# Binder mutations at the Leu5 to Ile8 segment of a bacterial polymer-forming cytoskeletal protein

The target was a bacterial polymer-forming cytoskeletal protein, and the binder was a nanobody. The site poses a mixed chemical problem. A loop offers greasy side chains, Leu5, Met6 and Ile8, which need nonpolar cover. Around them lie charged groups, Glu3, Arg26, Lys41 and Asp47, which are costly to bury without a partner. A further patch combines Ile43 and Leu78 with the polar Ser60. A binder must therefore cover grease and answer charge within a small area.

Target sequence: MKEALMNIITQGTKIEGKLYVNGSIRIDGEVHAEYIEATEKIIIGPDGILKGKVKSKSLSSSGVCDGEFHIAELVELLKGASFDGELTCKRLVVEEGVLLDGKVSMREGKRLKEKPKES

Starting nanobody sequence: QVQLQESGGGLVEAGGSLRLSCLGSGLIFPLLVMGWFRQAPGKEREFVASIFWHDGFTNYADSVKGRFTISRDNAKNTVYLQMSSLKPEDTAVYYCAGQDRSQNLVWGQGTQVTVSS

Co-folded model of the target and the binder:
Amino acid sequence: MKEALMNIITQGTKIEGKLYVNGSIRIDGEVHAEYIEATEKIIIGPDGILKGKVKSKSLSSSGVCDGEFHIAELVELLKGASFDGELTCKRLVVEEGVLLDGKVSMREGKRLKEKPKES
Amino acid sequence: QVQLQESGGGLVEAGGSLRLSCLGSGLIFPLLVMGWFRQAPGKEREFVASIFWHDGFTNYADSVKGRFTISRDNAKNTVYLQMSSLKPEDTAVYYCAGQDRSQNLVWGQGTQVTVSS
């Protein structure tokens, strides 16, 4: 039995196609996904690029996201991140200076002190 | 060859704090991610926390969120686990682990943490 801290697509790696992850994945390389699904978390490092159609439980990004992202719970867009396209989620955290261009839908989130929608 | 050595374990009263350290030696290439697992008697080893070496991104098990903080000191090749608001159920052997570019884990030998009520 082999334990792991994280599945990692290392810097300099480029993947095109479909990817299904049982668990979480860290992307420090370039992924052009026809479809990528992770059952837990997708983490995009500062040099990471994720383009395409994406589904996961949560997303944390400091890199480039471009496409159609369906995230069940939490999205965190951290310093240095850019996002272009469509995003659905329940909770969204956006740090100062993030470039966010597109459509965001948070249809199942509570209407309390919600985060501002801005880039 | 990479070697990891934990320290800082011991006996502490419930509600108390401990700081674990994990010193890496023999590192030619930085490990990509480092972290902590723990194993209580009669249970399977479980993930506690991790930190990515490059950007400091952290992850925590739900059972320790808000109570434990993982950090790193790149200059000392050291990862820390600050444990606060400790409970008897945190009693375990705590193992430091690192994951290399080939995605293999390197393990420390473990340090005992015992939380008394």

Residues are numbered sequentially along each chain, not by an antibody scheme. The structures and the effects described are all computed by a prediction model, not measured, and real binding may differ.

In the starting model, the binder's Val33, Phe37 and Phe47 covered target Leu5, while its Arg45 formed a salt bridge with target Glu3. The second binding loop (CDR2) spanned target Met6, Ile8, Arg26, Lys41, Ile43, Pro46, Ser60 and Leu78. In the third (CDR3), Gln99 and Gln103 hydrogen-bonded to the backbone of the Leu5 to Ile8 segment. This design was the first current lead.

## Step 1: Asp55Tyr/Gly98Ile

Asp55, in CDR2, formed a salt bridge with target Arg26 and lay against Pro46. Gly98, in CDR3, made only marginal contact with Leu5. Tyrosine and isoleucine replaced them together. The double mutant underperformed the current lead in silico by a wide margin, and the lead was kept. The model gave no trustworthy placement for either new side chain. Losing the negative charge opposite Arg26 may have contributed, but the pair leaves the two effects unseparated.

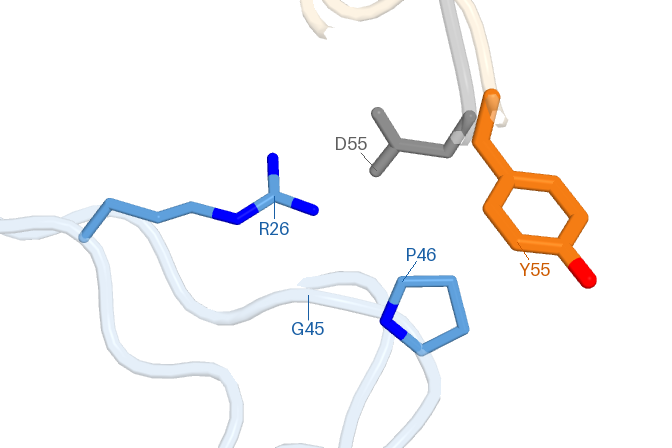
Close-up of Asp55Tyr laid onto the earlier design's pose, with the old side chain in gray, the new one in orange and target residues Arg26, Gly45 and Pro46 in blue. In every panel, a dashed line is a polar contact in that particular model; the discussion ignores those that don't recur across predictions.

## Step 2: Phe52Trp

Phe52, in CDR2, packed against target Met6, Ile8 and Arg26. The mutation exchanged one aromatic ring for a larger one. It was computed to be strongly unfavorable, so phenylalanine remained in the lead. No reliable pose emerged from which to read new contacts. The likeliest simple explanation is size: tryptophan may be too bulky for the space that phenylalanine filled.

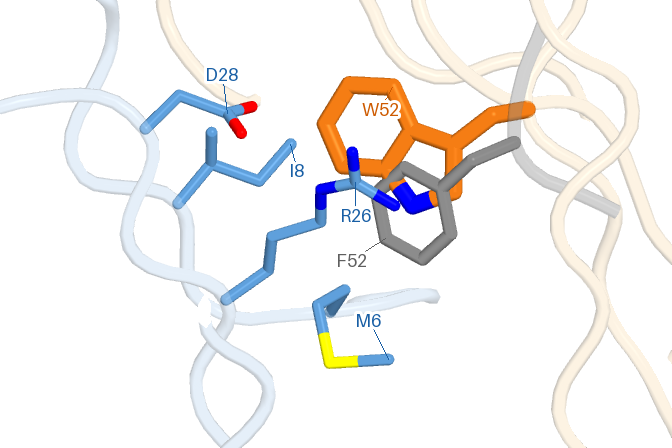
Close-up of Phe52Trp, with target residues Met6, Ile8, Arg26 and Asp28 drawn.

## Step 3: Phe52Pro

The same position was tested with proline, again in place of the phenylalanine that packed on target Met6, Ile8 and Arg26. Predicted affinity fell sharply, and the current lead stood. The complex was once more modelled without confidence, so the fate of the individual contacts is unknown. Proline is smaller and lacks an aromatic ring, and it probably could not replace the nonpolar cover that Phe52 provided.

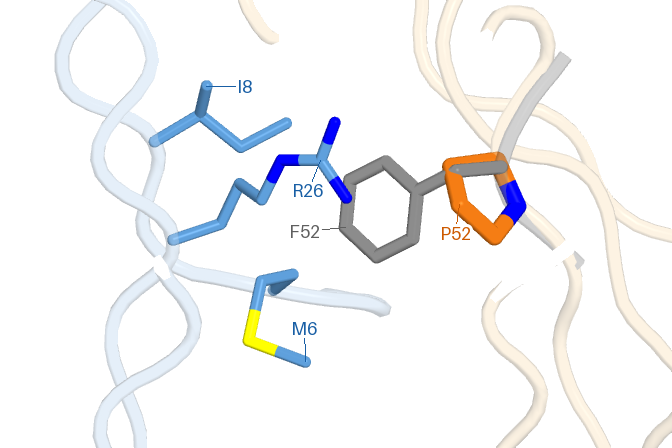
Close-up of Phe52Pro laid onto the earlier design's pose, with target residues Met6, Ile8 and Arg26 drawn.

## Step 4: Asn59Trp

Asn59, near the end of CDR2, hydrogen-bonded to target Lys41. Tryptophan removed that small polar group and introduced a large aromatic one. The mutant was expected to be a weaker binder than the current lead, which was retained. In the model, Trp59 packed on target Met6 and Ile43, and the hydrogen bond to Lys41 was gone. The added nonpolar contact evidently did not compensate, perhaps because so bulky a ring fits poorly here.

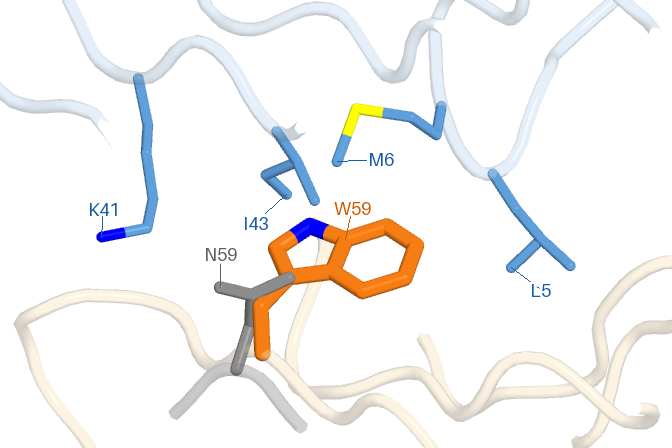
Close-up of Asn59Trp, with target residues Leu5, Met6, Lys41 and Ile43 drawn.

## Step 5: Asn59Arg

Here the asparagine that hydrogen-bonded to target Lys41 gave way to arginine, which placed a positive charge near a lysine. Predicted affinity was essentially unchanged, and the lead continued with Asn59. Arg59 lost the hydrogen bond but packed on target Met6 and Ile43, the same residues that Trp59 had reached. Arginine's flexible chain may have offset the lost polar contact in a way that the rigid tryptophan did not.

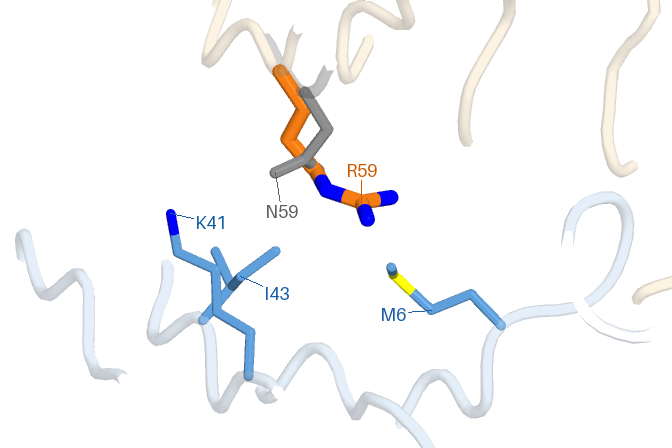
Close-up of Asn59Arg, with target residues Met6, Lys41 and Ile43 drawn.

## Step 6: Asp55Trp/Asn59Tyr

This step altered two CDR2 residues at once: Asp55, with its salt bridge to target Arg26 and its packing on Pro46, and Asn59, with its hydrogen bond to Lys41. Both became aromatic. The pair was computed to be far less favorable than the current lead and was not carried forward. Neither new side chain was placed reliably. Replacing an acid that faces Arg26 with a neutral ring is a plausible cause, although the share due to Tyr59 cannot be isolated.

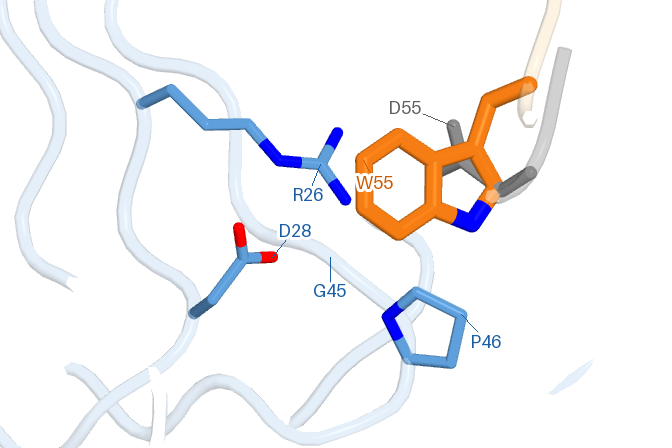
Close-up of Asp55Trp, with target residues Arg26, Asp28, Gly45 and Pro46 drawn.

## Step 7: Pro30Arg/His54Arg

Pro30, in CDR1, had no steady contact with the target, while His54, in CDR2, packed on target Pro46. Both were changed to arginine. The double mutant outperformed its parent in silico and became the current lead. Arg54 now formed a salt bridge with target Asp47, whereas Arg30 still touched nothing consistently. Elsewhere, the binder's unchanged Arg101 gained a hydrogen bond to target Thr10 and packed against it. Opposite charges at Arg54 and Asp47 offer a reasonable explanation, but the step does not show which mutation helped.

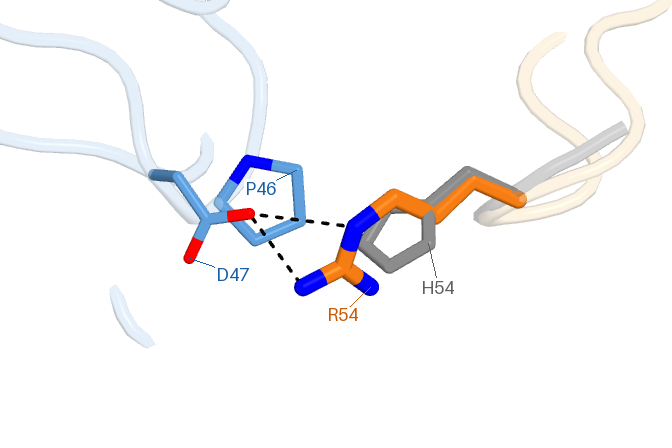
Close-up of His54Arg, with target residues Pro46 and Asp47 drawn.

## Step 8: Phe57Tyr

Phe57, in CDR2, packed on target Ile43, Ser60 and Leu78. Tyrosine keeps the ring and adds a hydroxyl group. The mutation was computed to be favorable, and Tyr57 entered the current lead. The new side chain packed on the same three target residues, while Arg101 lost its packing on Thr10 but not its hydrogen bond. The listed contacts therefore do not account for the gain. The hydroxyl may simply suit a patch that is partly polar.

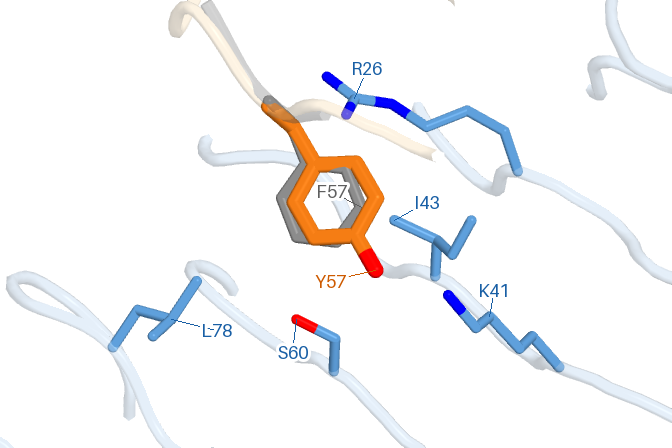
Close-up of Phe57Tyr, with target residues Arg26, Lys41, Ile43, Ser60 and Leu78 drawn.

## Step 9: Val33Tyr

Val33, in CDR1, packed on target Leu5. The mutation put a much larger, partly polar side chain in its place. The result was expected to be a much weaker binder, so the lead kept valine. Tyr33 reached target Met6 and Ile8 instead. The binder's Phe37 and Phe47 lost their packing on Leu5, and Gln99 lost its hydrogen bond to the Leu5 backbone. Tyrosine's bulk probably disturbed the close packing around Leu5.

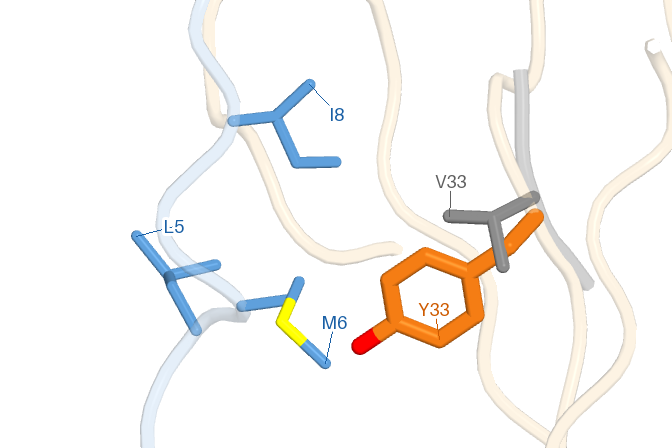
Close-up of Val33Tyr, with target residues Leu5, Met6 and Ile8 drawn.

## Step 10: Leu32Tyr/Phe52His

Leu32, in CDR1, packed on target Ile8, and Phe52 covered target Met6, Ile8 and Arg26. Tyrosine and histidine replaced them. Together they underperformed the current lead by a large margin in silico and were set aside. Tyr32 packed on Ile8 and Thr10, while His52 kept only Arg26, to which it also hydrogen-bonded. Ser50 gained contact with Leu5, but Arg54 and Asp55 both lost Pro46. The more polar His52 no longer covered Met6 and Ile8, a likely but unisolated cause.

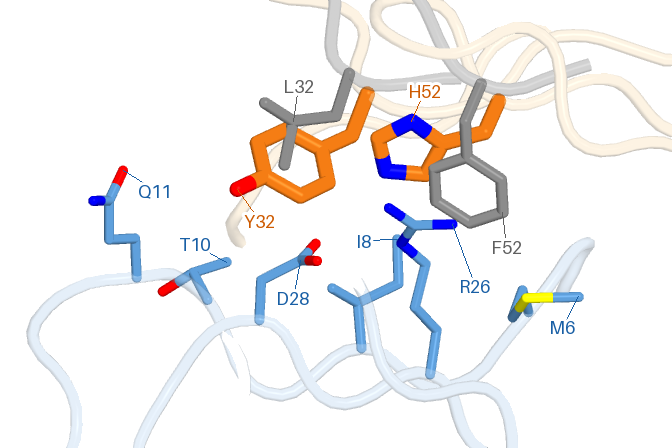
Close-up of Phe52His and Leu32Tyr, with target residues Met6, Ile8, Thr10, Gln11, Arg26 and Asp28 drawn.

## Step 11: Tyr57Glu/Asn59Glu

Tyr57 packed on target Ile43, Ser60 and Leu78, and Asn59 hydrogen-bonded to Lys41. Both became glutamate, bringing two negative charges into CDR2. Predicted affinity fell steeply, and the current lead was unchanged. No dependable contacts could be read for either glutamate. A charge at position 57 would sit poorly beside Ile43 and Leu78, though the contribution of Glu59 remains open.

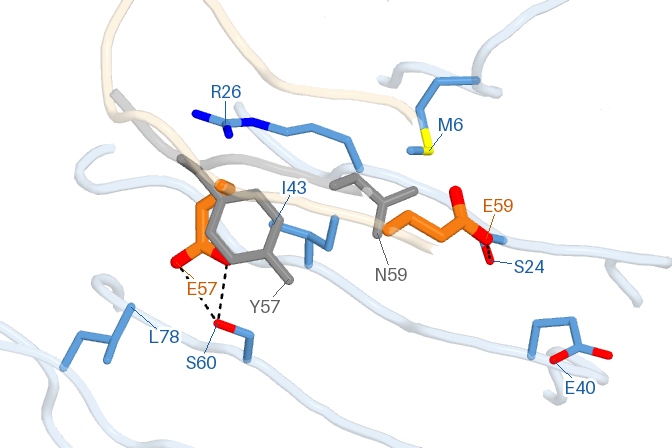
Close-up of Tyr57Glu and Asn59Glu, with target residues Met6, Ser24, Arg26, Glu40, Ile43, Ser60 and Leu78 drawn.

## Step 12: Gly35Ser/Gln103Phe

Gly35, in CDR1, made marginal contact with target Leu5, and the side chain of Gln103, in CDR3, hydrogen-bonded to the backbone of Ile8. The mutations introduced serine and phenylalanine. The pair was computed to be unfavorable, and the lead was retained. Ser35 had no steady contact, and Phe103 only grazed Leu5, Met6 and Ile8. Tyr57 gained a hydrogen bond to Ser60, Phe37 shifted to Ala4 and Gln99 packed on Met6. Against this, Val33 and Phe37 lost Leu5, and Arg45 lost its salt bridge with Glu3. Those losses plausibly outweighed the gains, whichever mutation caused them.

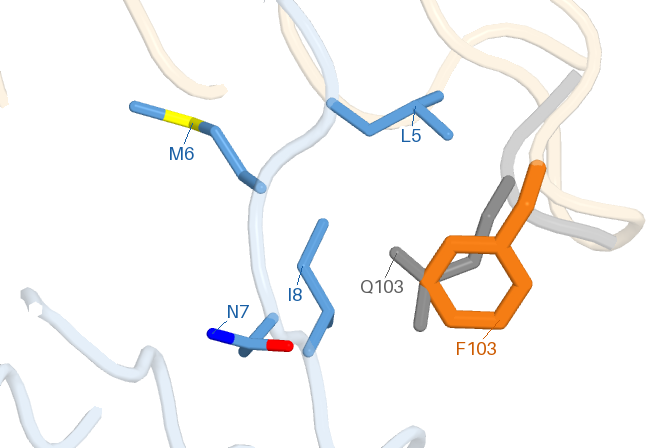
Close-up of Gln103Phe, with target residues Leu5, Met6, Asn7 and Ile8 drawn.

## Step 13: Tyr57Phe/Gly98Arg

Tyr57, packed on target Ile43, Ser60 and Leu78, was returned to phenylalanine, and Gly98, at the margin of Leu5, became arginine. The double mutant was expected to be a weaker binder, so neither change was adopted. Phe57 touched the same three target residues, and Arg98 added no more than a marginal contact with Leu5. The loss agrees with step 8, where the tyrosine hydroxyl alone was predicted to help; the effect of Arg98 is unresolved.

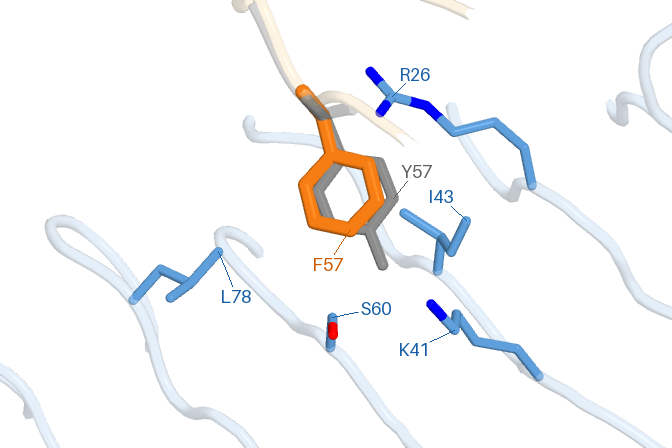
Close-up of Tyr57Phe, with target residues Arg26, Lys41, Ile43, Ser60 and Leu78 drawn.

## Step 14: Asp55Asn/Tyr57Arg

Asp55 held its salt bridge with target Arg26 and packed on Pro46, while Tyr57 packed on Ile43, Ser60 and Leu78. Asparagine and arginine took their places. In silico, the mutant fell far behind the current lead, which was kept. The model did not settle on a credible pose. Asparagine has nearly the shape of aspartate but no charge, so a lost attraction to Arg26 may matter; Arg57 could equally be to blame.

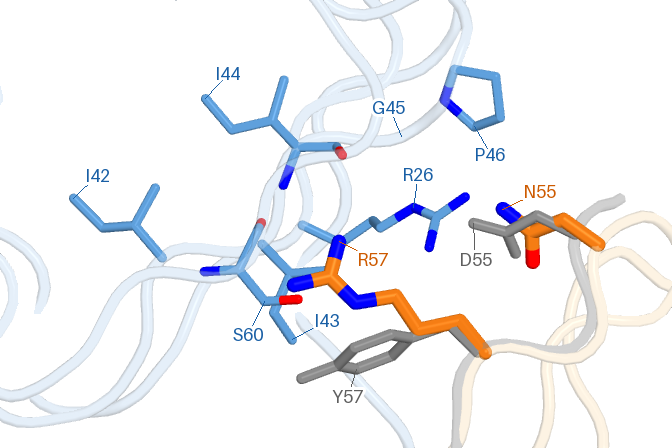
Close-up of Tyr57Arg and Asp55Asn laid onto the earlier design's pose, with target residues Arg26, Ile42, Ile43, Ile44, Gly45, Pro46 and Ser60 drawn.

## Step 15: Val33Ser/Gly98Arg

Val33 packed on target Leu5, and Gly98 lay at the edge of the same residue. Serine and arginine replaced them. The change was computed to be highly unfavorable, leaving the lead as it was. Neither side chain could be placed with confidence. Serine is smaller and more polar than valine, so it probably offers Leu5 poorer cover, but Arg98 may also have contributed.

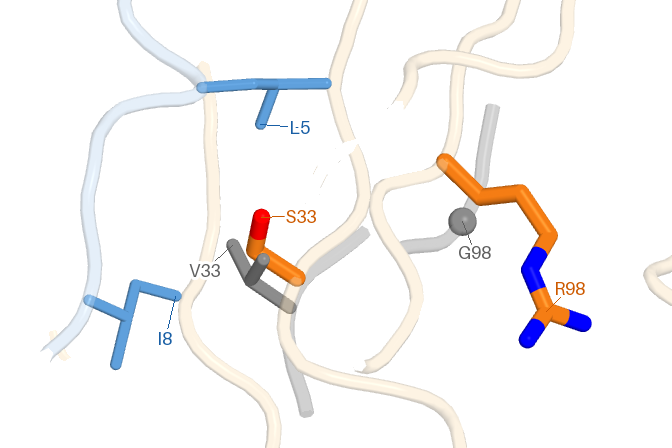
Close-up of Val33Ser and Gly98Arg, with target residues Leu5 and Ile8 drawn.

## Step 16: Arg54Asn/Tyr57Lys

Arg54 packed on target Pro46 and formed a salt bridge with Asp47, while Tyr57 packed on Ile43, Ser60 and Leu78. They became asparagine and lysine. Predicted affinity dropped by a large margin, and the current lead survived. Asn54 made no steady contact, and Lys57 only brushed Arg26, Ser60 and Leu78. Asn59 gained packing on Met6, but Asp55 lost Pro46. Exchanging an aromatic ring for a charged chain beside nonpolar residues is one likely reason, though this pair alone cannot prove it.

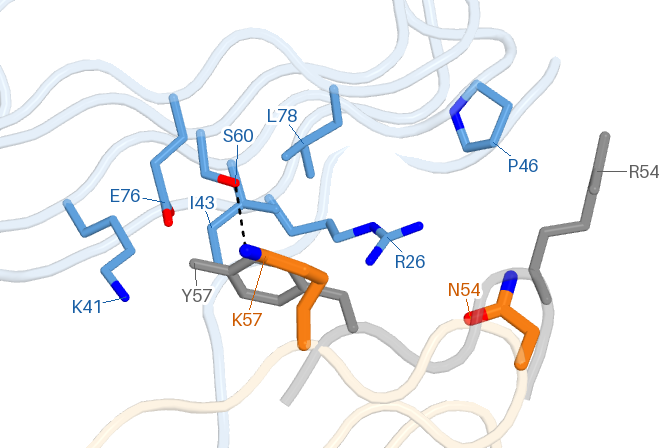
Close-up of Tyr57Lys and Arg54Asn, with target residues Arg26, Lys41, Ile43, Pro46, Ser60, Glu76 and Leu78 drawn.

## Step 17: Arg54Asn

This step tested the asparagine alone, replacing the arginine that packed on target Pro46 and paired with Asp47. The mutant was predicted to bind about as well as the current lead, which kept Arg54. Asn54 gave up the salt bridge but hydrogen-bonded to target Arg26, a polar exchange that may explain the balance. The result also suggests that Tyr57Lys was responsible for most of the loss in step 16.

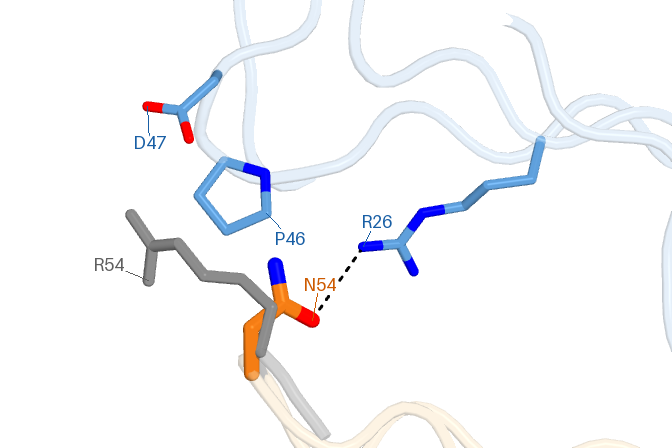
Close-up of Arg54Asn, with target residues Arg26, Pro46 and Asp47 drawn.

## Step 18: Tyr57Trp/Ser102Thr

Tyr57 packed on target Ile43, Ser60 and Leu78, and Ser102, in CDR3, made slight contact with Lys2. Tryptophan and threonine were introduced together. The pair underperformed the current lead in silico and was not kept. Trp57 packed on Met6, Lys41 and Ile43 and hydrogen-bonded to Ser60, but it no longer packed on Leu78. Thr102 behaved much like serine. The larger ring may have been displaced from the space that tyrosine occupied.

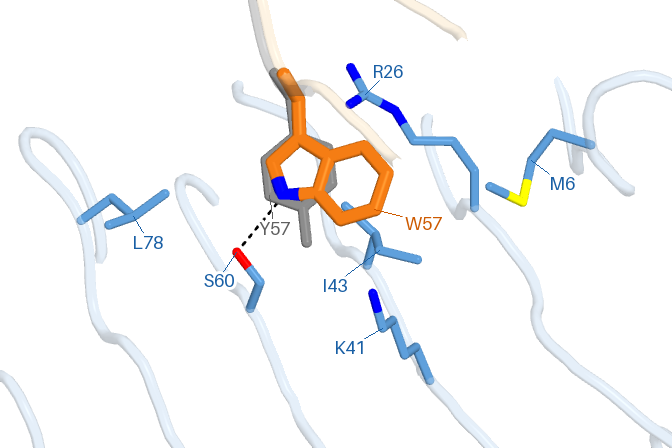
Close-up of Tyr57Trp, with target residues Met6, Arg26, Lys41, Ile43, Ser60 and Leu78 drawn.

## Step 19: Trp53Arg/Ser102Asn

Trp53, in CDR2, had no steady contact with the target, and Ser102 only skimmed Lys2. Arginine and asparagine replaced them. The double mutant was expected to be a stronger binder and became the current lead. Yet neither new side chain held a steady contact, and Gln103 lost its hydrogen bond to the Ile8 backbone. The contacts do not explain this gain, nor can it be assigned to one mutation.

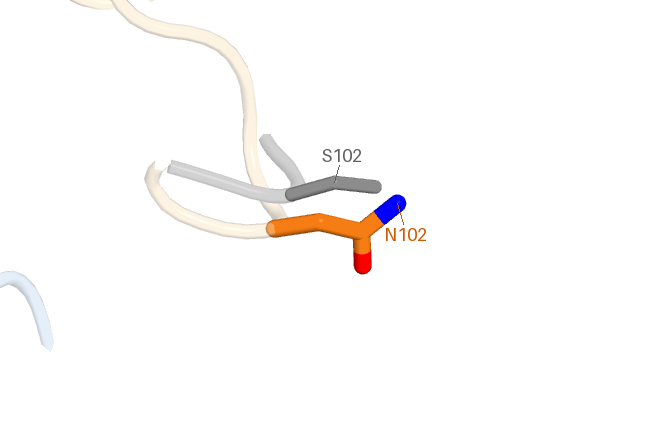
Close-up of Ser102Asn, with no target residue close enough to be drawn.

## The overall best design

The best design was the product of step 19. It carried Pro30Arg, Trp53Arg, His54Arg, Phe57Tyr and Ser102Asn, and its predicted affinity was far above that of the starting nanobody. The model was moderately confident of its interface.

Final nanobody sequence: QVQLQESGGGLVEAGGSLRLSCLGSGLIFRLLVMGWFRQAPGKEREFVASIFRRDGYTNYADSVKGRFTISRDNAKNTVYLQMSSLKPEDTAVYYCAGQDRNQNLVWGQGTQVTVSS

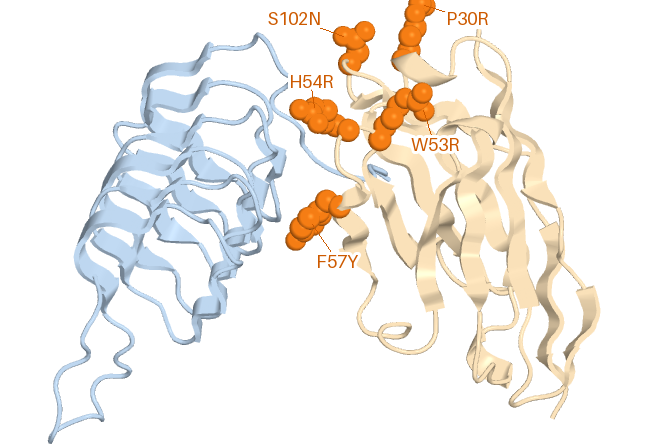
The whole final complex, with the target in pale blue, the binder in pale orange and the side chains that differ from the start as orange spheres.

## What this target wants from a binder

The predictions favor compact nonpolar cover over target Leu5, Met6 and Ile8. Binder position 33 is best left as valine: tyrosine alone was strongly unfavorable, and serine fared no better in a pair. Position 52 wants phenylalanine, since tryptophan and proline each failed alone and histidine failed alongside Leu32Tyr.

Position 57 wants an uncharged aromatic side chain, with tyrosine preferred. Phenylalanine was predicted to be weaker, and tryptophan also lost ground, though in a pair. Glutamate, arginine and lysine all accompanied large losses; the lysine case is the clearest, because its partner mutation was neutral alone.

Aspartate at position 55, opposite target Arg26, appears worth keeping. Every replacement came with a large loss, but always beside another mutation. Position 59 is more forgiving: asparagine and arginine were predicted to be equivalent, whereas tryptophan was worse. Position 54 accepts arginine or asparagine, so its salt bridge with target Asp47 seems useful but not essential.

Substitutions at Gly98 never accompanied a gain, but none was tested alone, so caution is wiser than a rule. The gains that included arginines at positions 30 and 53 came without steady contacts from those residues, a reminder that visible contacts do not explain every predicted improvement.